Mutating a minibinder against a Streptosporangiaceae DUF3800 protein

The surface this binder covers is formed mainly by two helices and an adjoining loop on a DUF3800 domain-containing protein from Streptosporangiaceae. Small and aliphatic residues fill its middle, and charged side chains line its rim. The 64-residue binder meets it with two helices of its own.

Target sequence: MNPPHFAYVDESMRVSSGLYLMAAVLVPPTCAEGYRAVLRGLLLRNQRRLHWRDEKDKRRVQLVEAIGALRPCGIVVIGTGLDRGRQERARRKCMERLLWELSNRDIGEVVFESRGPQLDASDRKMIDIMRIRSMLPDRIRAAWRNPIADPLVWMPDIVAGAASLAEIGEESLVKALGRGVLIERISID

Starting binder: NENAIKTIKELAKALAPDIKKLYKSAKGKNGMSKEEIEMIIEQIPTDIIGIIVLLKYLRRQAKQ

Co-folded model of the target and the binder:
């Protein structure tokens, strides 16, 4: 019997295009250490983490191709119509949709990249509201982790980066991630 | 490249003991639970895939 998956979640923004993205990568517990090893193996000599914004185009291709070869399962929620002063609203809408999509899957835990204690507490309040509204089952636990401590948080950052490029017409990297990465689009309003 | 080579060695080093544990369990020589056996069976393919992914990554870097 397969234990429930972990969902590793990260966000990305392209403010100039009005885009907010939240990506989840679904990781079976039996794959977790192997994925961590591969991700550590992709680090350059002076890197402590993989971070999409810090990578050049050639390197981004190499990373996406390596991660795609693991055949990851994922969901990316893309919010359109982002206004500059409404980033937390965009986050809430994308997170609500993403967590709803995850509730339909065999997920036991959702792991976010920590944004510090104040912002993480805000995320927890939103998750509690979703549970009260029966949008997220109690069986799905939430955790927040520092990216230096857990390489699995790097995967959704790279997935979101590839998806962001697809939204401006550069689809080759999303295609390299494979059919297991699904894209869902919503309007921020 | 150094981190990819190190990781390939680590994954390869982990495979032999895991295979030995499964062989001993099939012969009734260790006390592993059903759950422990199933976890090792699921981990071996992931480790092999990880080695292949990193070998392809290194080959691509050598061509560029």
């Amino acid at each position: 019997m397969n234990p429930p998956h972990f969902a590793y979640v990260d966000e990305s923004m392209r403010v100039s295009s009005g885009l907010y993205l939240m990506a989840a990568v679904l990781v079976p517990p039996t794959c977790a250490e192997g994925y961590r090893a591969v991700l550590r193996g992709l680090l350059l000599r002076n890197q402590r983490r993989l971070h999409w914004r810090d990578e050049k185009d050639k390197r981004r291709v190499q990373l996406v191709e390596a991660i795609g070869a693991l055949r990851p399962c994922g969901i990316v929620v893309i919010g359109t119509g982002l206004d500059r002063g409404r980033q937390e609203r965009a986050r809430r809408k994308c997170m609500e949709r993403l967590l709803w999509e995850l509730s339909n899957r065999d997920i036991g835990e959702v792991v976010f990249e920590s944004r510090g204690p104040q912002l993480d507490a805000s995320d927890r309040k939103m998750i509690d509201i979703m549970r009260i509204r029966s949008m997220l089952p109690d069986r799905i636990r939430a955790a927040w982790r520092n990216p230096i401590a857990d390489p699995l948080v790097w995967m959704p950052d790279i997935v979101a980066g590839a998806a962001s490029l697809a939204e401006i017409g550069e689809e080759s990297l999303v295609k390299a991630l494979g059919r297991g990465v699904l894209i869902e689009r919503i309007s921020i309003d | 490249n150094e981190n990819a080579i190190k990781t390939i060695k680590e994954l390869a080093k982990a495979l032999a003991p895991d295979i030995k544990k499964l062989y001993k369990s099939a012969k009734g020589k260790n006390g592993m639970s059903k759950e422990e056996i199933e976890m090792i069976i699921e981990q071996i393919p992931t480790d092999i895939i990880g080695i292949i992914v990193l070998l392809k990554y290194l080959r691509r870097q050598a061509k560029q």

Nothing here rests on a binding experiment: every structure and outcome is a prediction. Each mutant is made from the baseline, meaning the best design so far, and compared with it. Residues belong to the binder unless marked as the target's.

1. T7→G + K27→S + V53→I + Q64→E. T7 rests on target A37, V53 sits against target A66, A69 and L70, and Q64 hydrogen-bonds to target Q62. K27 has no steady contact. Should these mutations be made, recognition of the target is predicted to deteriorate sharply. No reliable pose emerges. Glycine may weaken the first helix, or isoleucine may crowd the interface, but the effects can't be separated.

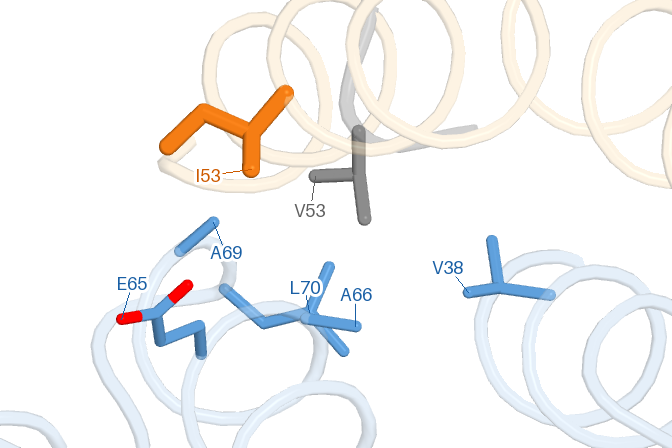
V53→I, with the old side chain gray, the new one orange, and target V38, E65, A66, A69 and L70 blue. Throughout, dashed lines are the polar contacts of just the one model drawn; the description keeps to bonds found in a majority of the models.

2. N3→V + L54→F. N3 lies on target G41 and hydrogen-bonds to the backbone of target L43, while L54 covers target V38, G41 and L42. This variant is one to drop, with far worse predicted binding. Its placement is uncertain. Valine cannot make that hydrogen bond, and phenylalanine may be too bulky for such close packing.

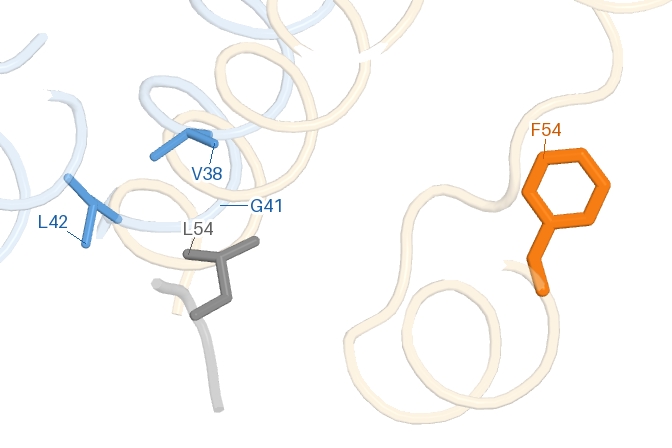
L54→F, overlaid on the baseline pose, with target V38, G41 and L42.

3. L11→V + E42→R + L54→M + Y57→F. L11 touches target A37, E42 touches target T30, and L54 covers the patch around target V38. Y57 lies against target L42 and Q62 and hydrogen-bonds to target R59. The modelled complex holds much less tightly than the baseline. With no dependable pose, disturbed hydrophobic packing is only a guess.

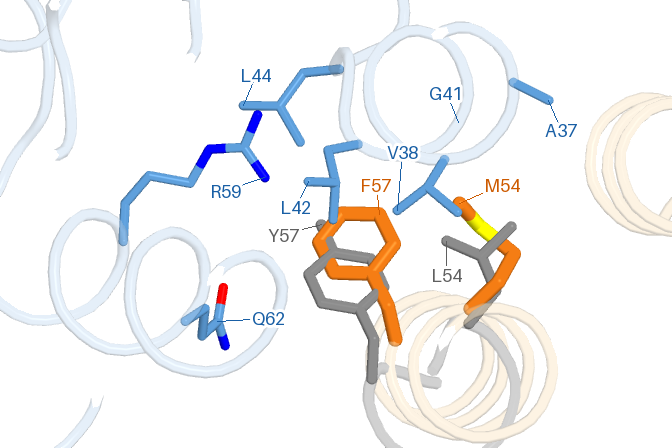
Y57→F and L54→M near target V38, G41, L42, R59 and Q62.

4. A12→I + D47→Y. A12 makes no steady contact, and D47 only grazes target G34. Make both changes and predicted recognition improves greatly, so this becomes the baseline. Y47 now lies across target E33 and G34, plausibly because glycine leaves room for a ring against the helix. I12 stays off the target but could help the binder's own packing, so neither gets sole credit.

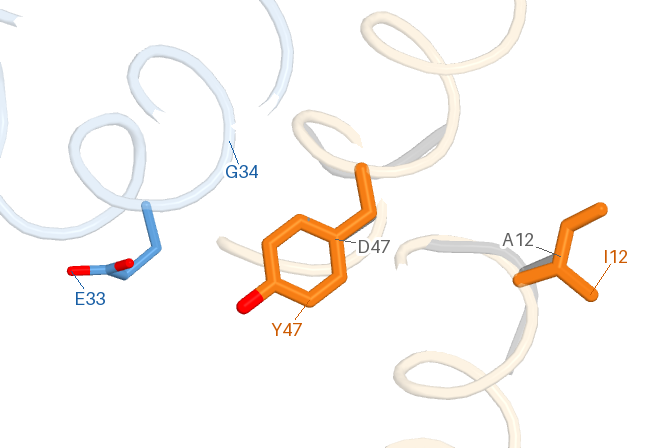
D47→Y and A12→I, with target E33 and G34.

5. M39→E + E42→D + Q43→R + Y57→F. The first three all touch target T30, with M39 also reaching target P29. Y57 contacts target L42, R59 and Q62. The variant brings no predicted gain or loss, and the baseline stays. D42 and R43 remain on target T30, which E39 only brushes. F57 keeps just target L42, and packing thins at Y47, V53 and L54. The tyrosine hydroxyl looks dispensable, at least in this combination.

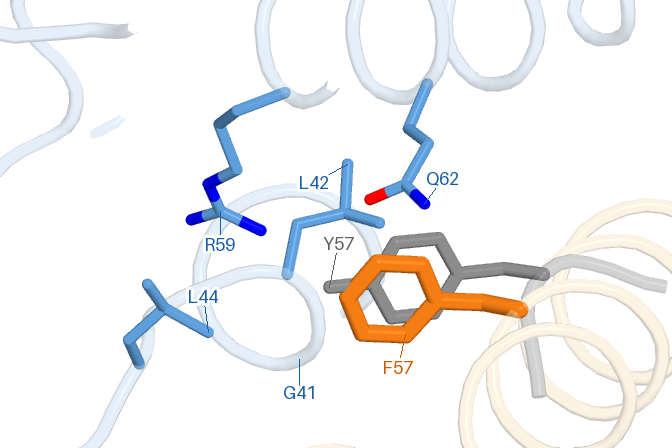
Y57→F beside target L42, R59 and Q62.

6. E2→G + A4→L + V53→I + L54→I. E2 skims target R45, and A4 shares a backbone hydrogen bond with target G41. V53 and L54 cover the hydrophobic middle. This complex is predicted to be far looser than the baseline. I53 keeps valine's partners, but G2 has none, L4 loses the backbone bond and I54 scarcely reaches target V38. N3 gains hydrogen bonds and I49 meets target L70, while T7, Y47 and Q61 lose contacts. A poorer fit around target G41 may be responsible.

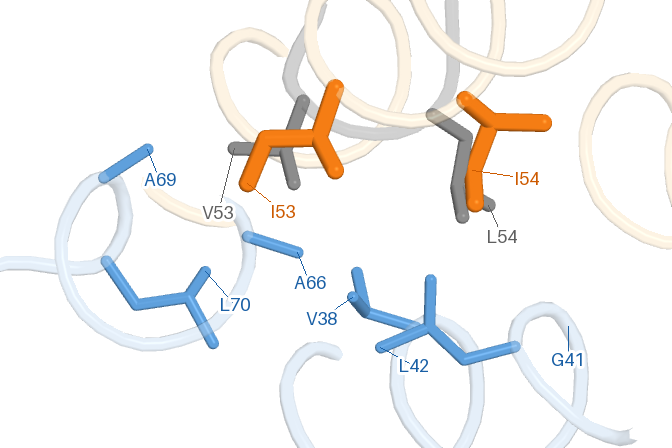
V53→I and L54→I facing target V38, G41, L42, A66, A69 and L70.

7. P45→I. This proline sits within the second helix, without steady target contact. Should it be replaced, recognition is expected to improve, and the mutation is carried forward. I45 doesn't engage the target either, but M39 now reaches target P3 and E42 hydrogen-bonds to target T30. Proline lacks the backbone NH that a helix uses, so removing it probably steadies this stretch.

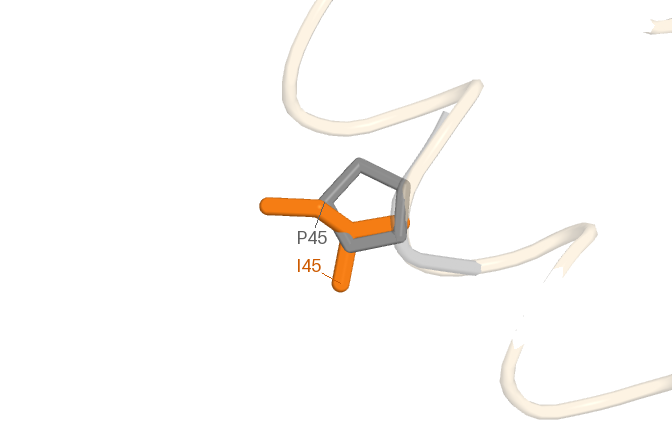
P45→I, with no target residue near enough to show.

8. V53→L. In this baseline, V53 rests on target A66 and A69. The variant is a drop, predicted to bind worse. L53 touches target V38, A69 and L70, while L54 loses target V38, and E42 and Y47 also lose packing. The longer side chain seems to compete with its neighbour and shift the helix.

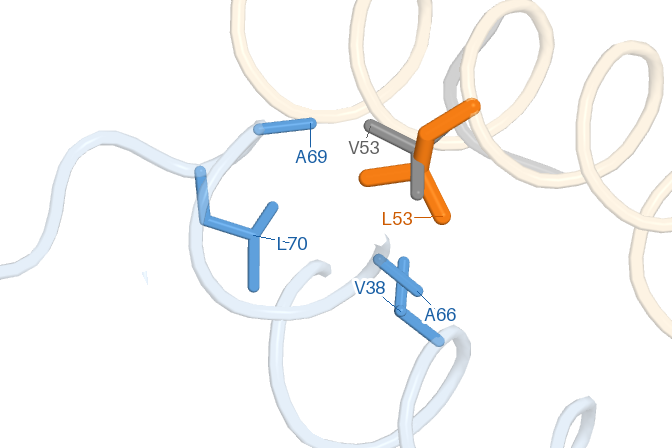
V53→L among target V38, A66, A69 and L70.

9. E42→L + Q43→E + I49→Y + G50→F. E42 hydrogen-bonds to target T30, which Q43 brushes. I49 lightly touches target A69 and L70, as G50 does target V38. The computed complex is much weaker than the baseline and has no well-defined pose. Two new rings may leave the helices too little room to meet, and leucine cannot supply the hydrogen bond.

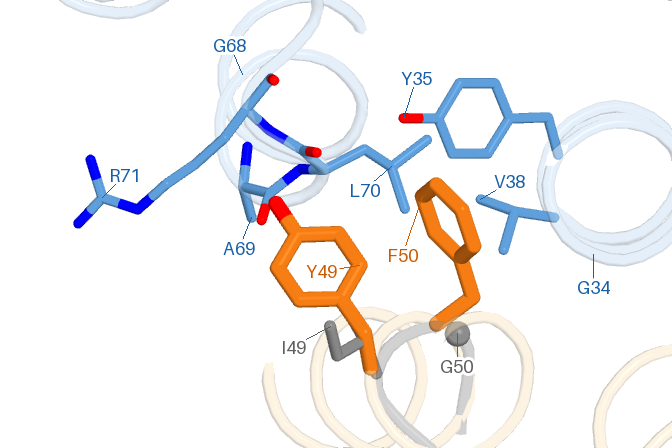
I49→Y and G50→F, overlaid on the baseline pose, near target Y35, V38, A69 and L70.

10. N3→D + M39→W + Y47→F + Y57→G. N3 holds the backbone of target L43, and M39 touches target P3 and T30. Y47 covers target E33 and G34, and Y57 spans target L42, R59 and Q62. With these mutations, predicted recognition deteriorates badly. The binder can't be placed reliably. Removing the whole ring at position 57 is a reasonable suspect, though the other changes may contribute.

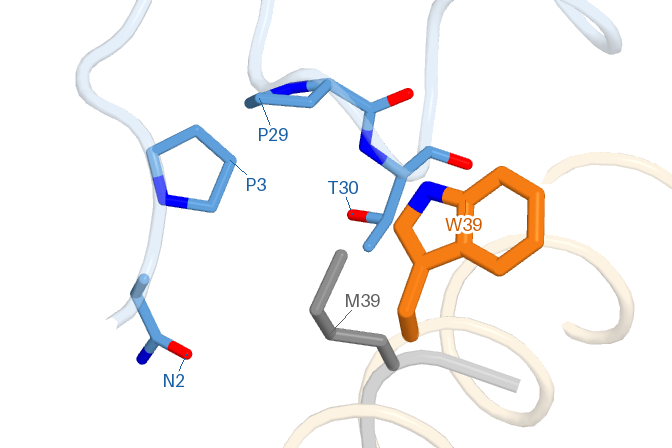
M39→W, overlaid on the baseline pose, with target N2, P3, P29 and T30.

11. M39→Q + Q43→R. M39 leans on target P3 and T30, while Q43 just reaches the latter. The prediction is no gain, no loss, so neither is adopted here. Q39 keeps target T30 and R43 grazes it. I49 picks up target L70 as Y47 releases target E33. This edge appears comfortable with polar side chains.

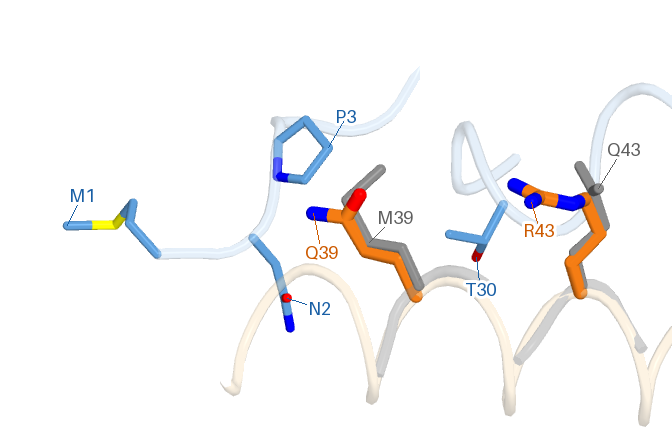
M39→Q and Q43→R near target M1, N2, P3 and T30.

12. A4→M + E35→Q + L54→D + Q64→I. A4 bonds to target G41 through the backbone, and L54 covers target V38, G41 and L42. Q64 now hydrogen-bonds to target K58, and E35 has no steady partner. The complex is predicted to bind far less tightly than the baseline. There is no trustworthy pose, but burying aspartate against a hydrophobic patch is a likely cost.

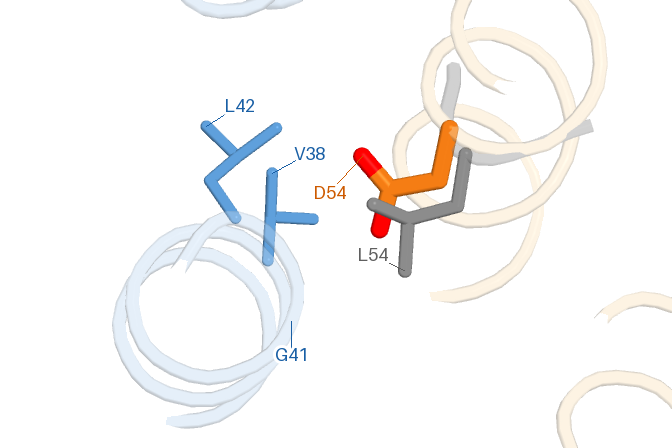
L54→D, overlaid on the baseline pose, with target V38, G41 and L42.

13. E10→F. E10, on the first helix, has no regular contact with the target. Should this mutation be made, recognition is expected to continue about unaltered, so E10 stays. F10 does settle on target A37, but that added contact apparently buys little.

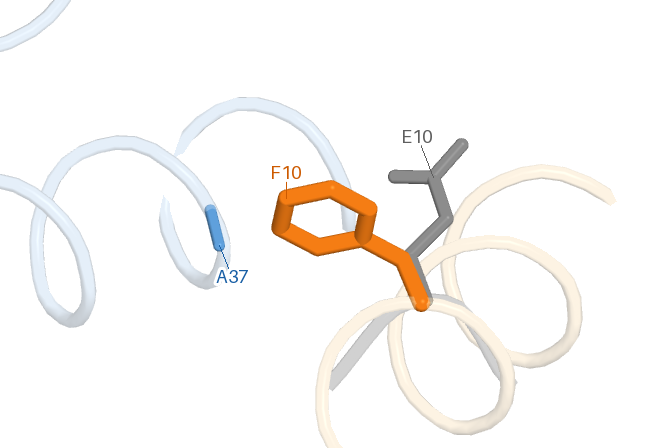
E10→F beside target A37.

14. Q43→R. Q43 sits at the fringe of target T30. The variant neither gains nor loses predicted affinity and is set aside. R43 makes the same glancing contact, suggesting that its charge finds no useful partner.

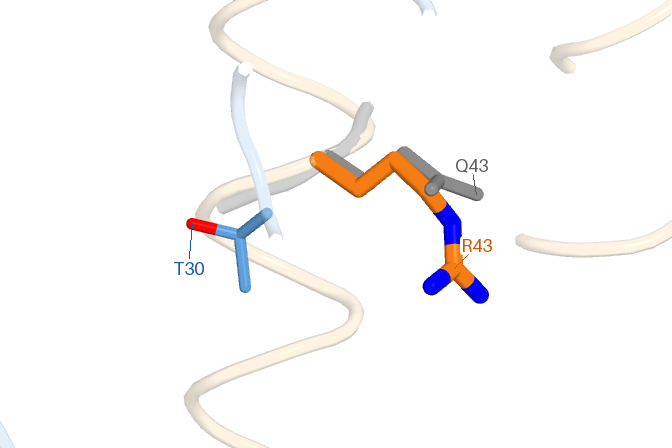
Q43→R beside target T30.

15. N3→H + E35→D + E42→K + R60→Q. N3 and E42 hydrogen-bond to target L43 and T30 respectively, R60 forms a salt bridge with target E65, and E35 is unengaged. The modelled complex binds about as tightly as the baseline, which stands. H3 lies on target G41 and L43, and K42 on target T30. D35 brushes target M1, Q60 brushes target E65, and Q64 leaves target K58. The lost polar links seem expendable here, perhaps because packing compensates.

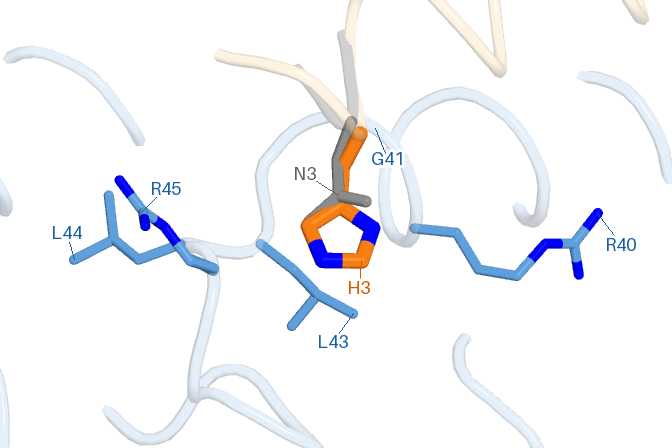
N3→H near target R40, G41, L43, L44 and R45.

16. T7→A + P17→E + M39→Q + R59→E. T7 rests on target A37 and G41, and M39 on target P3 and T30. Binder P17 and R59 lack steady contacts. Should all four be made, predicted recognition improves, so they are kept. A7 touches its partners only lightly, and Q39 keeps target T30. E10 gains a salt bridge to target R40, and Q43 and I49 settle on target T30 and L70 respectively, though Y47 and L54 shed some packing. A smaller residue at 7 and the loss of a helical proline may reseat the first helix, but no mutation is isolated.

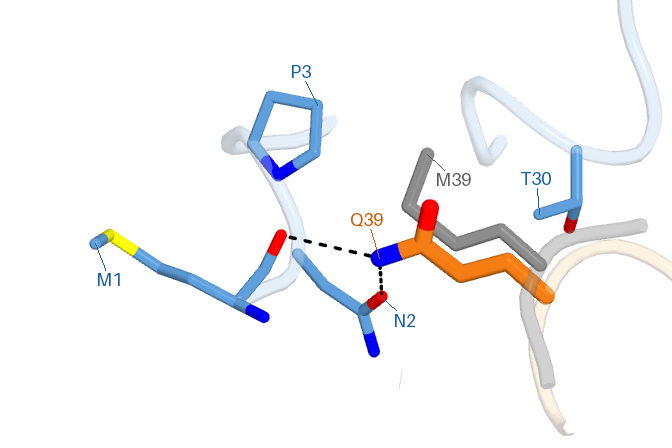
M39→Q near target M1, N2, P3 and T30.

Mutant 16 is the best design overall, predicted to bind far better than the start. It carries T7→A + A12→I + P17→E + M39→Q + P45→I + D47→Y + R59→E.

Final binder: NENAIKAIKELIKALAEDIKKLYKSAKGKNGMSKEEIEQIIEQIITYIIGIIVLLKYLERQAKQ

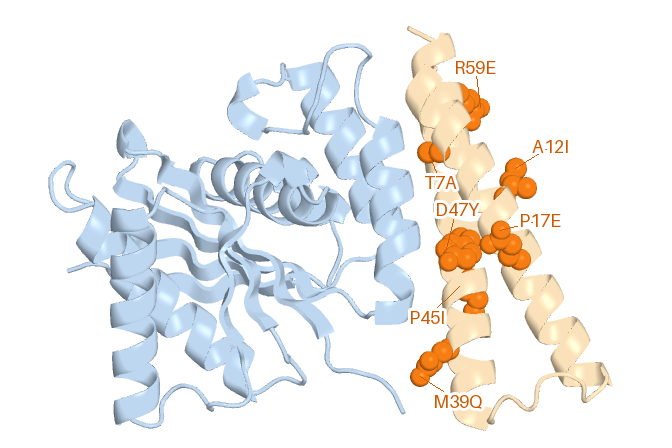
The final complex, with the target pale blue, the binder pale orange and the side chains changed from the start as orange spheres.

So what does this target want? The predictions favor closely fitted side chains across its middle: V53 on target A66 and A69, L54 on target V38 and G41, and an aromatic ring at 57 on target L42. L11 and T46 extend that packing, and tyrosine at 47 appears to suit the space over target G34. N3 and A4 hold the target backbone at L43 and G41. Replacing helical prolines is also favored, most clearly at 45, while rim positions 39, 42, 43 and 60 accept various polar residues.

The predictions argue against enlarging 53. Every mutant that changed L54 also fared far worse, as did those with rings at 49 and 50, a larger residue at 4, or glycine at 7 or 57. All of those came with other mutations, so treat them as risks whose individual costs remain unknown.